# Minibinder design review: Transcription elongation factor 1 homolog

The target was Transcription elongation factor 1 homolog from Basidiomycota.

Target sequence: MGKRKKSTRTPGAGRKKMPPLDTVFTCLFCHHERAVSCKIDDKARIGYLSCKICGQNFSADTDTLSQPIDVYSQWIDACEDVADNY

Starting binder: SAMMTFMKIKVAAREFKRRMERVAKKEKSKDAVVRVVRDFMRALMNDSDLRAFAKNLLRVETRRAMRILRDNPDLQDAAESAFADAVERVDAAQ

The predicted pose of the binder on its target:
């Protein structure tokens, strides 16, 4: 079999795909892994998350293209804004 | 502390954004995209406070990079591949 067929890996050869998006995340406050779950209420256009370990919670407006990770991203941005004002 | 971690995340994300924007505007090189992504991954993995967030932050910044590179489809493809590779490397380091 053409064993070194892949020996000429160049830019543009075979793209690597991202794995499925996560719905559970590491808590920004207590640092426990897989402690934060993000959920989107499609009907209300509201995303929310909560930490099952320390009880932190957050909610934000979402749109039809939003995914659970986008709620986590909004949480990061909100926490950064607090740090900026300190 | 949580405040220290927030500040470290902010610094890493702002540096990543700045470098990727420069690539999108000026350099427009697939190799530069890959380098910026790998440098970001290493910054996260080399800090004990940020390591636990490395996969989460890589995925968050993937979506941001797609917006920054929106006018450069070839660079978007390079970024997606570089981020997927970075996530795989973080998993292997666990």
């Amino acid at each position: 079999m053409g064993k070194r067929k892949k020996s000429t890996r160049t830019p543009g050869a075979g793209r690597k795909k991202m794995p499925p998006l996560d719905t559970v995340f590491t808590c920004l406050f207590c640092h426990h892994e897989r402690a934060v779950s993000c959920k989107i209420d499609d009907k209300a256009r509201i995303g929310y998350l909560s930490c099952k370990i320390c009880g932190q919670n957050f909610s934000a407006d979402t749109d039809t293209l939003s995914q659970p990770i986008d709620v986590y991203s909004q949480w990061i941005d909100a926490c950064e804004d607090v740090a900026d004002n300190y | 502390s949580a405040m220290m971690t927030f500040m470290k995340i902010k610094v890493a994300a702002r540096e990543f954004k700045r470098r990727m924007e420069r690539v999108a505007k000026k350099e427009k090189s697939k190799d530069a995209v890959v380098r910026v992504v790998r440098d970001f991954m290493r910054a996260l993995m080399n800090d004990s406070d940020l390591r636990a967030f490395a996969k989460n932050l890589l995925r968050v910044e993937t979506r941001r990079a797609m917006r920054i590179l929106r006018d450069n489809p070839d660079l978007q493809d390079a970024a997606e591949s570089a981020f997927a590779d970075a996530v795989e490397r973080v998993d292997a380091a666990q």

All structures and outcomes here were computed predictions, and none was measured in a laboratory.

## 1. R59Q

Predicted affinity increased with R59Q. On binder helix 3, the arginine had lain against target M18, P19 and D22, hydrogen-bonding to the P19 and P20 backbone and forming a salt bridge with D22. The shorter glutamine settled against target L21, D22 and I69 and bonded to the D22 backbone. Binder K55 took over the salt bridge and binder R63 reached target L21, so the swap may have made room for its neighbours. This mutant became the running best.

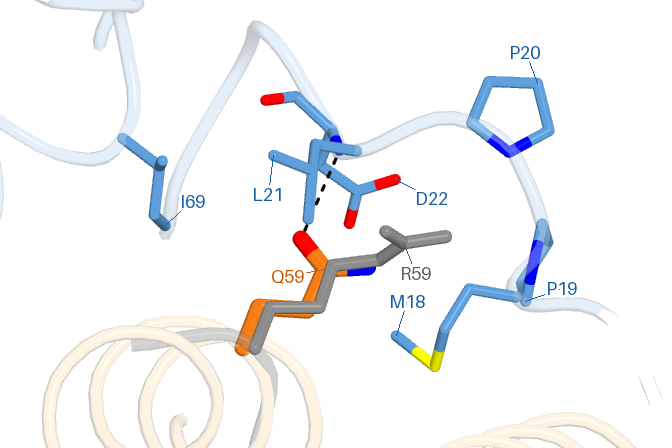
R59Q beside target M18, P19, L21, D22 and I69, with the old side chain gray, the new one orange and target residues blue. Each close-up shows one of several predicted models, with close polar atoms joined by dashes; only those that persist from model to model count as bonds in the text.

## 2. L57I

The L57I mutant was inferior by the score to the running best and was dropped. Leucine and isoleucine at this helix 3 position both only grazed target I76, so the contacts did not explain the loss.

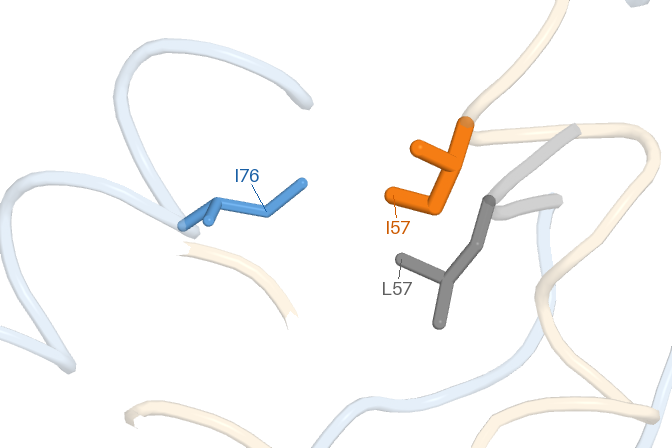
L57I next to target I76.

## 3. I9N/N56K/A84Y

With I9N/N56K/A84Y, predicted affinity was far lower, and the binder could not be placed reliably. Binder N56 had rested on target F25 and Y72 and hydrogen-bonded to T26 and Y72. Binder A84 had touched target K16 and M18, while binder I9 had made only glancing contact. A long, charged lysine may have been a poor substitute in the asparagine's close network, but no swap was tested alone, and none was kept.

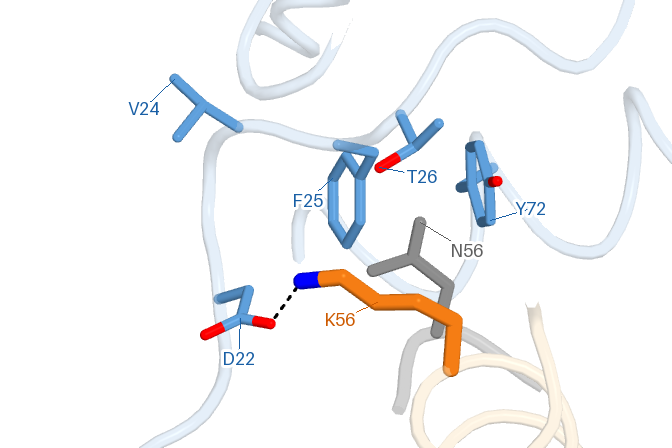
N56K with target D22, V24, F25, T26 and Y72.

## 4. V60W/R63Y/V87I

V60W/R63Y/V87I was predicted to be very harmful and was discarded. Binder V60 had sat against target I69 and S73, binder R63 had met target L21 and I69 and paired with D70, and binder V87 had skimmed target P19. No dependable model of the new complex emerged. Crowding by two aromatic rings on helix 3 and loss of the salt bridge were both plausible causes.

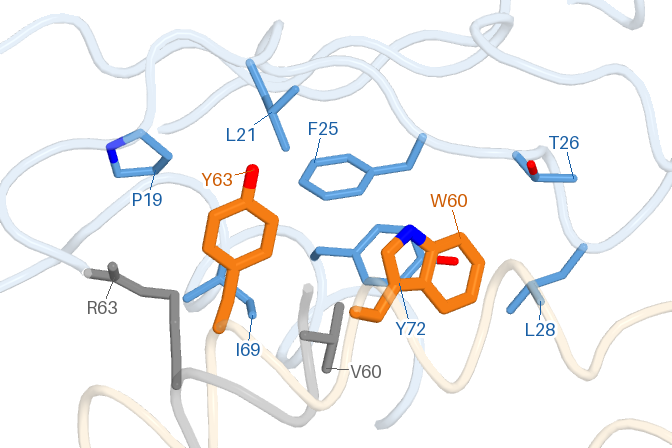
R63Y and V60W among target residues including L21, F25, I69 and Y72.

## 5. F53N/N56I/E80I

Predicted affinity decreased sharply with F53N/N56I/E80I, leaving the binding arrangement uncertain and the running best unchanged. Binder F53 had covered target T26, C27, L28 and H31, and the binder's own E80 had touched target M18. Asparagine offered much less nonpolar surface than phenylalanine, and isoleucine could not make the side-chain hydrogen bonds of binder N56. Either loss could have mattered, but the swaps could not be separated.

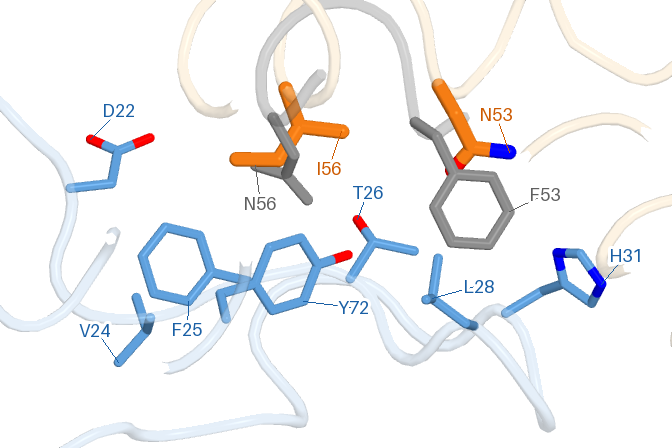
N56I and F53N facing target F25, T26, L28, H31 and Y72.

## 6. A78L

A78L was predicted to be harmless but brought no gain, so it was not carried forward. The alanine on binder helix 4 had no lasting contact with the target, and leucine only brushed target G14, consistent with a position at the margin of the interface.

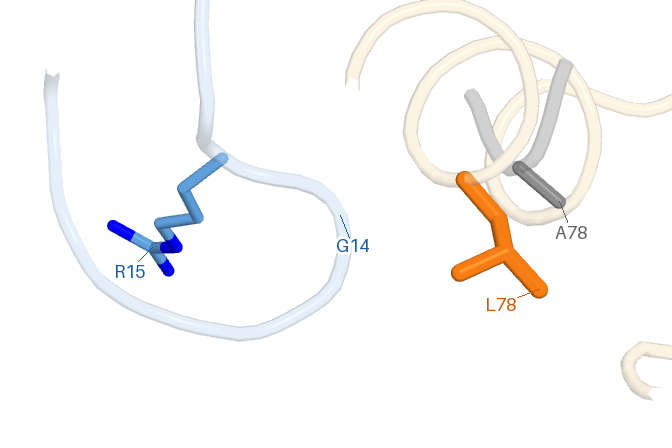
A78L near target G14 and R15.

## 7. V60W/S81Y/E88D

The V60W/S81Y/E88D mutant was far inferior by the score and was set aside, with no trustworthy placement on the target. On helix 4, binder S81 had touched target R15, and binder E88 had formed a salt bridge with target K16. Either contact might have suffered, although the tryptophan replacing binder V60 beside target I69 and S73 was a suspect shared with mutant 4.

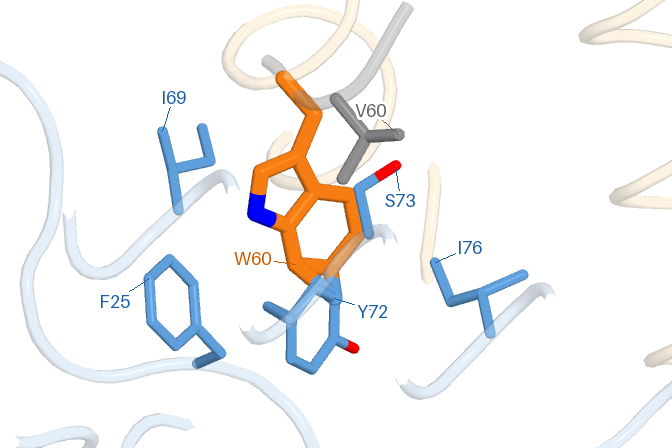
V60W with target F25, I69, Y72, S73 and I76.

## 8. V60W

On its own, V60W made predicted affinity far lower, and valine was retained. The complex again could not be modelled with confidence. The valine had fitted against I69 and S73 on the target's helix, where an indole ring probably had too little room. This swap was enough to account for mutants 4 and 7, though that did not show their other swaps to be harmless.

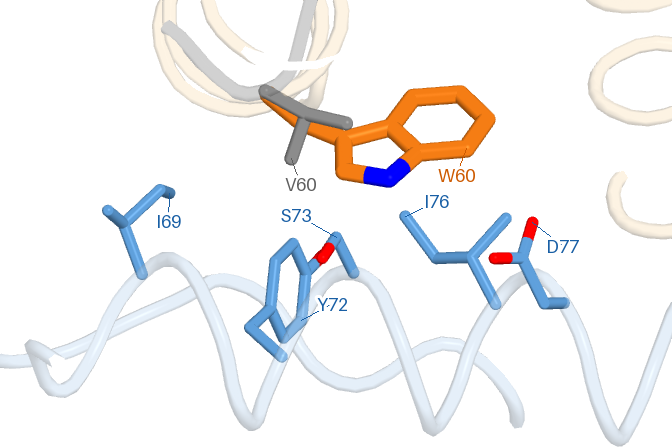
V60W beside target I69, Y72, S73, I76 and D77.

## 9. I9K/L57F/V60M

A large decrease in predicted affinity followed I9K/L57F/V60M, and the swaps were dropped. Yet each added contacts: binder K9 met target I76 and paired with target E80, binder F57 leaned on target I76, and binder M60 extended the valine's footprint to target Y72 and I76. Meanwhile, binder N56 lost a hydrogen bond to target T26. The extra bulk may have shifted helix 3 at a cost the new contacts did not repay.

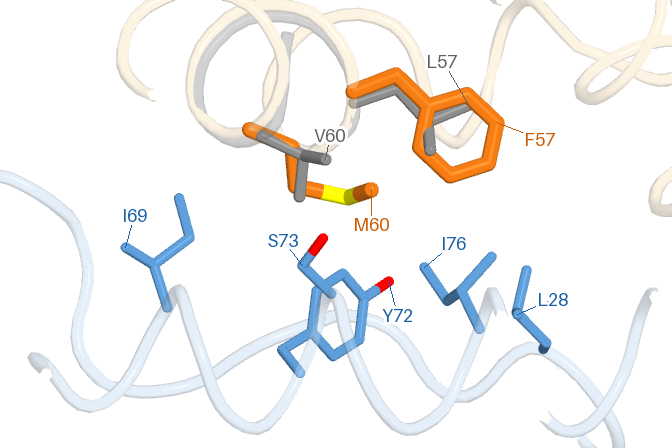
V60M and L57F with target L28, I69, Y72, S73 and I76.

## 10. T5Q/Q59Y/S81I

T5Q/Q59Y/S81I was far inferior by the score, so the running best stood. Binder Q5 hydrogen-bonded to target H31 and the L28 backbone, and binder I81 touched target K16 in place of R15. Binder Y59 lay against target M18, L21 and I69 but gave up the glutamine's bond to the D22 backbone. Binder K55 also lost its salt bridge to target D22, and binder N56 a hydrogen bond to target T26. These polar losses probably outweighed the gains, though no single swap could be blamed.

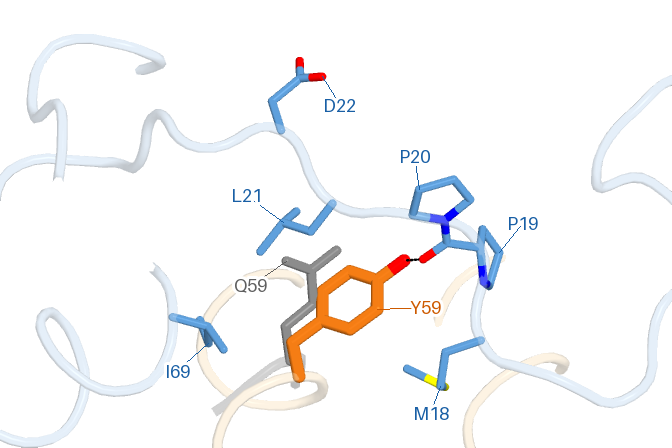
Q59Y alongside target M18, P19, L21, D22 and I69.

## 11. V60Y

Predicted affinity was much lower with V60Y, which was rejected. Like tryptophan, tyrosine left no reliable bound structure, again suggesting that the valine's place against target I69 and S73 could not hold a large ring.

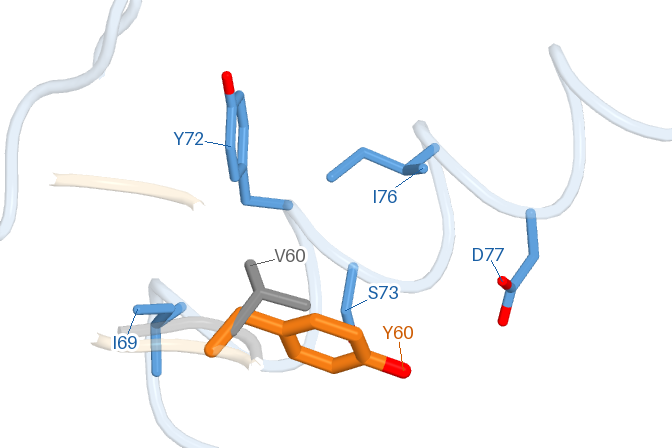
V60Y facing target I69, Y72, S73, I76 and D77.

## 12. V60A

V60A was predicted to be strongly harmful and was not kept. Alanine still touched target I69 but no longer reached S73, and binder N56 lost its hydrogen bond to target Y72. Together with the larger replacements, this suggested a narrow size requirement, with valine filling the space while leaving the nearby hydrogen bonds aligned.

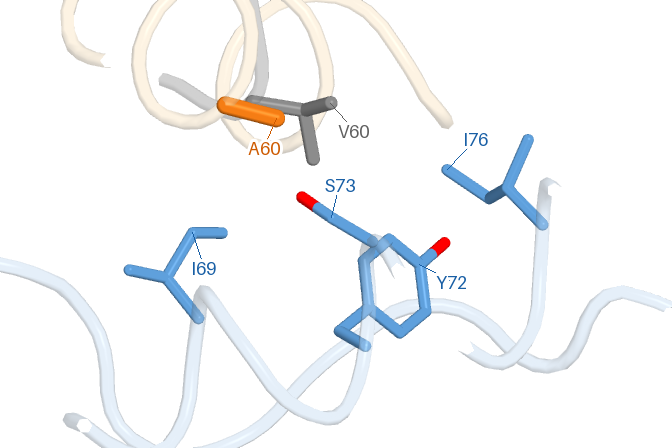
V60A with target I69, Y72, S73 and I76.

## 13. A13R

A13R was predicted to be helpful and joined R59Q in the running best. The alanine on binder helix 1 had made no consistent contact. Arginine reached across to target I76 and formed salt bridges with target D77 and E80, while binder T5 gained a hydrogen bond to target H31. A long, positive side chain appeared well suited to this acidic face of the target's helix.

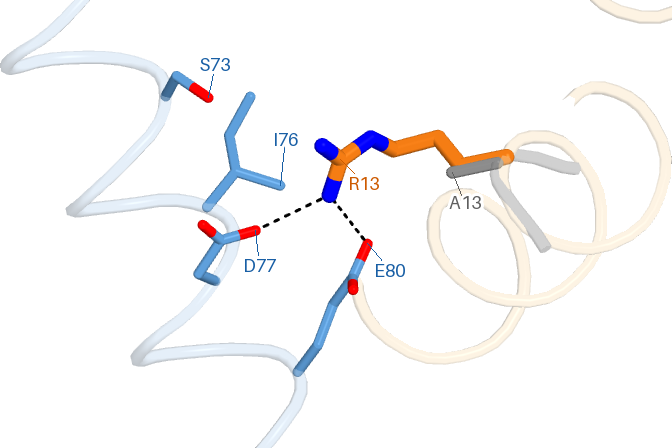
A13R opposite target S73, I76, D77 and E80.

## 14. N56D

Predicted affinity was essentially unchanged by N56D, and asparagine stayed. The similarly shaped aspartate preserved the contacts with target F25 and Y72 and the hydrogen bonds to T26, but lost the bond to Y72 and put a negative charge near target D22. Gains elsewhere, including a hydrogen bond from binder Q59 to target D22, may have compensated.

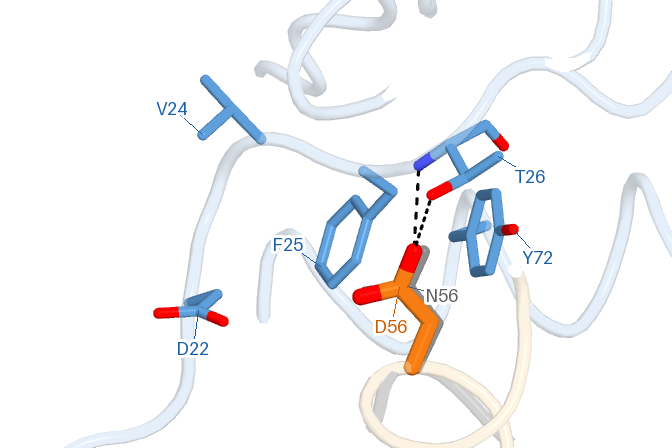
N56D beside target D22, V24, F25, T26 and Y72.

## 15. K10F/S81E/D85W

The K10F/S81E/D85W mutant was about level with the running best by the score and was not adopted. Binder F10 lay against target C79, E80 and A83 without the lysine's salt bridge to D84. Binder positions 81 and 85 lost their respective contacts with target R15 and K16. Binder R14, however, formed salt bridges with target E80 and D84, which may have helped offset the losses.

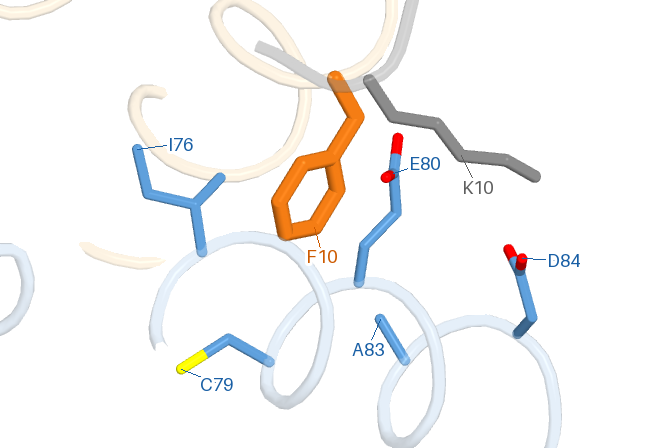
K10F with target I76, C79, E80, A83 and D84.

## 16. K30E/A52I/T62Y

Predicted affinity was higher with K30E/A52I/T62Y, and all three swaps entered the running best. The charge reversal on helix 2 gave binder position 30, previously unengaged, a salt bridge with target R15. Binder I52 rested on target H31, replacing the alanine's contact with target E33 and backbone hydrogen bond to T26. Binder Y62 covered target M18 and L21, where threonine had only grazed M18. Both charge pairing and added nonpolar contact could have contributed, but their shares were unknown.

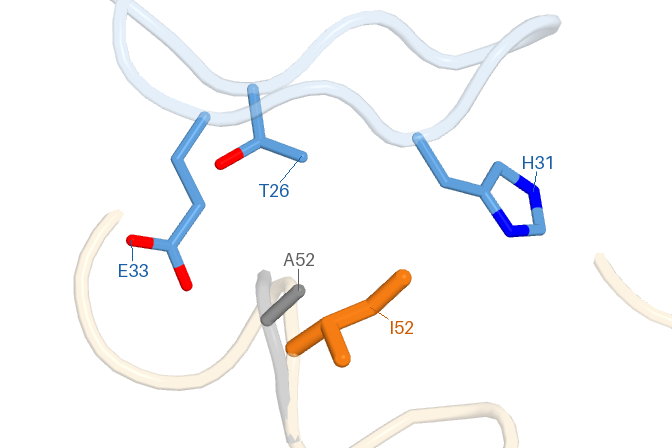
A52I near target T26, H31 and E33.

## 17. K10L/K55E/F83W

K10L/K55E/F83W decreased predicted affinity and was not kept. Binder L10 still touched target E80 and D84 but lost the salt bridge, and binder W83 made fuller contact with target M18. Binder E55 put a like charge beside target D22, where lysine had paired with it, and binder N56 lost its bond to target Y72. Since mutant 15 had tolerated losing binder K10, repulsion at position 55 was a reasonable, though unisolated, explanation.

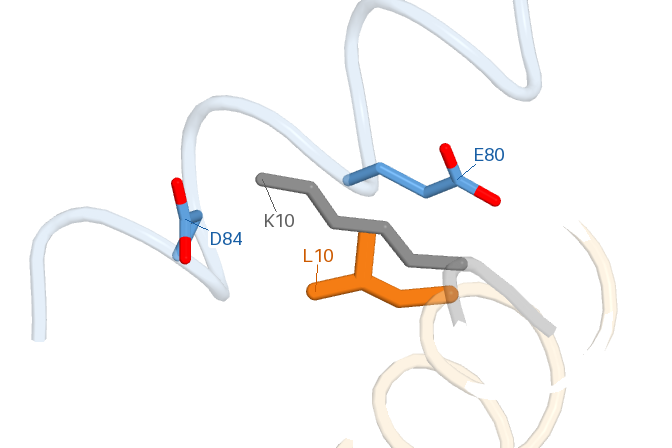
K10L beside target E80 and D84.

## The best design and what the predictions favored

The best design carried A13R/K30E/A52I/R59Q/T62Y. It was far superior to the start by the score, and its interface was modelled with confidence.

Final binder: SAMMTFMKIKVARREFKRRMERVAKKEKSEDAVVRVVRDFMRALMNDSDLRIFAKNLLQVEYRRAMRILRDNPDLQDAAESAFADAVERVDAAQ

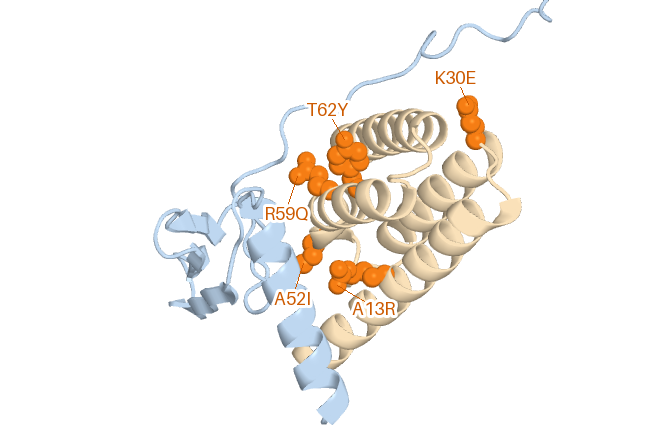
The whole final complex, with the target pale blue, the binder pale orange and the side chains that differ from the start as orange spheres.

The predictions favored a close fit along binder helix 3. Position 60 gave the clearest lesson, preferring valine against target I69, Y72 and S73. Binder position 56 suited a short polar side chain, asparagine or aspartate, bonded to target T26, and glutamine was preferred to arginine at binder position 59. Binder F53 supplied an aromatic surface against target T26, C27, L28 and H31, while binder I52 and Y62 added contact with target H31, M18 and L21, though these three were varied only in combinations.

Around that core, the predictions favored complementary charges, best supported by binder R13 against target D77 and E80. The best design also set binder K10, K55 and R63 against target D84, D22 and D70, respectively, and acidic binder E30, D85 and E88 against the target's basic R15 and K16, although some outer pairs appeared exchangeable.

The predictions argued most firmly against large rings or alanine at binder position 60, and also against isoleucine at 57. With less certainty, they disfavored a negative charge at binder position 55, lysine or isoleucine at 56, and added bulk that gained contacts at the expense of the hydrogen bonds to target D22 and T26.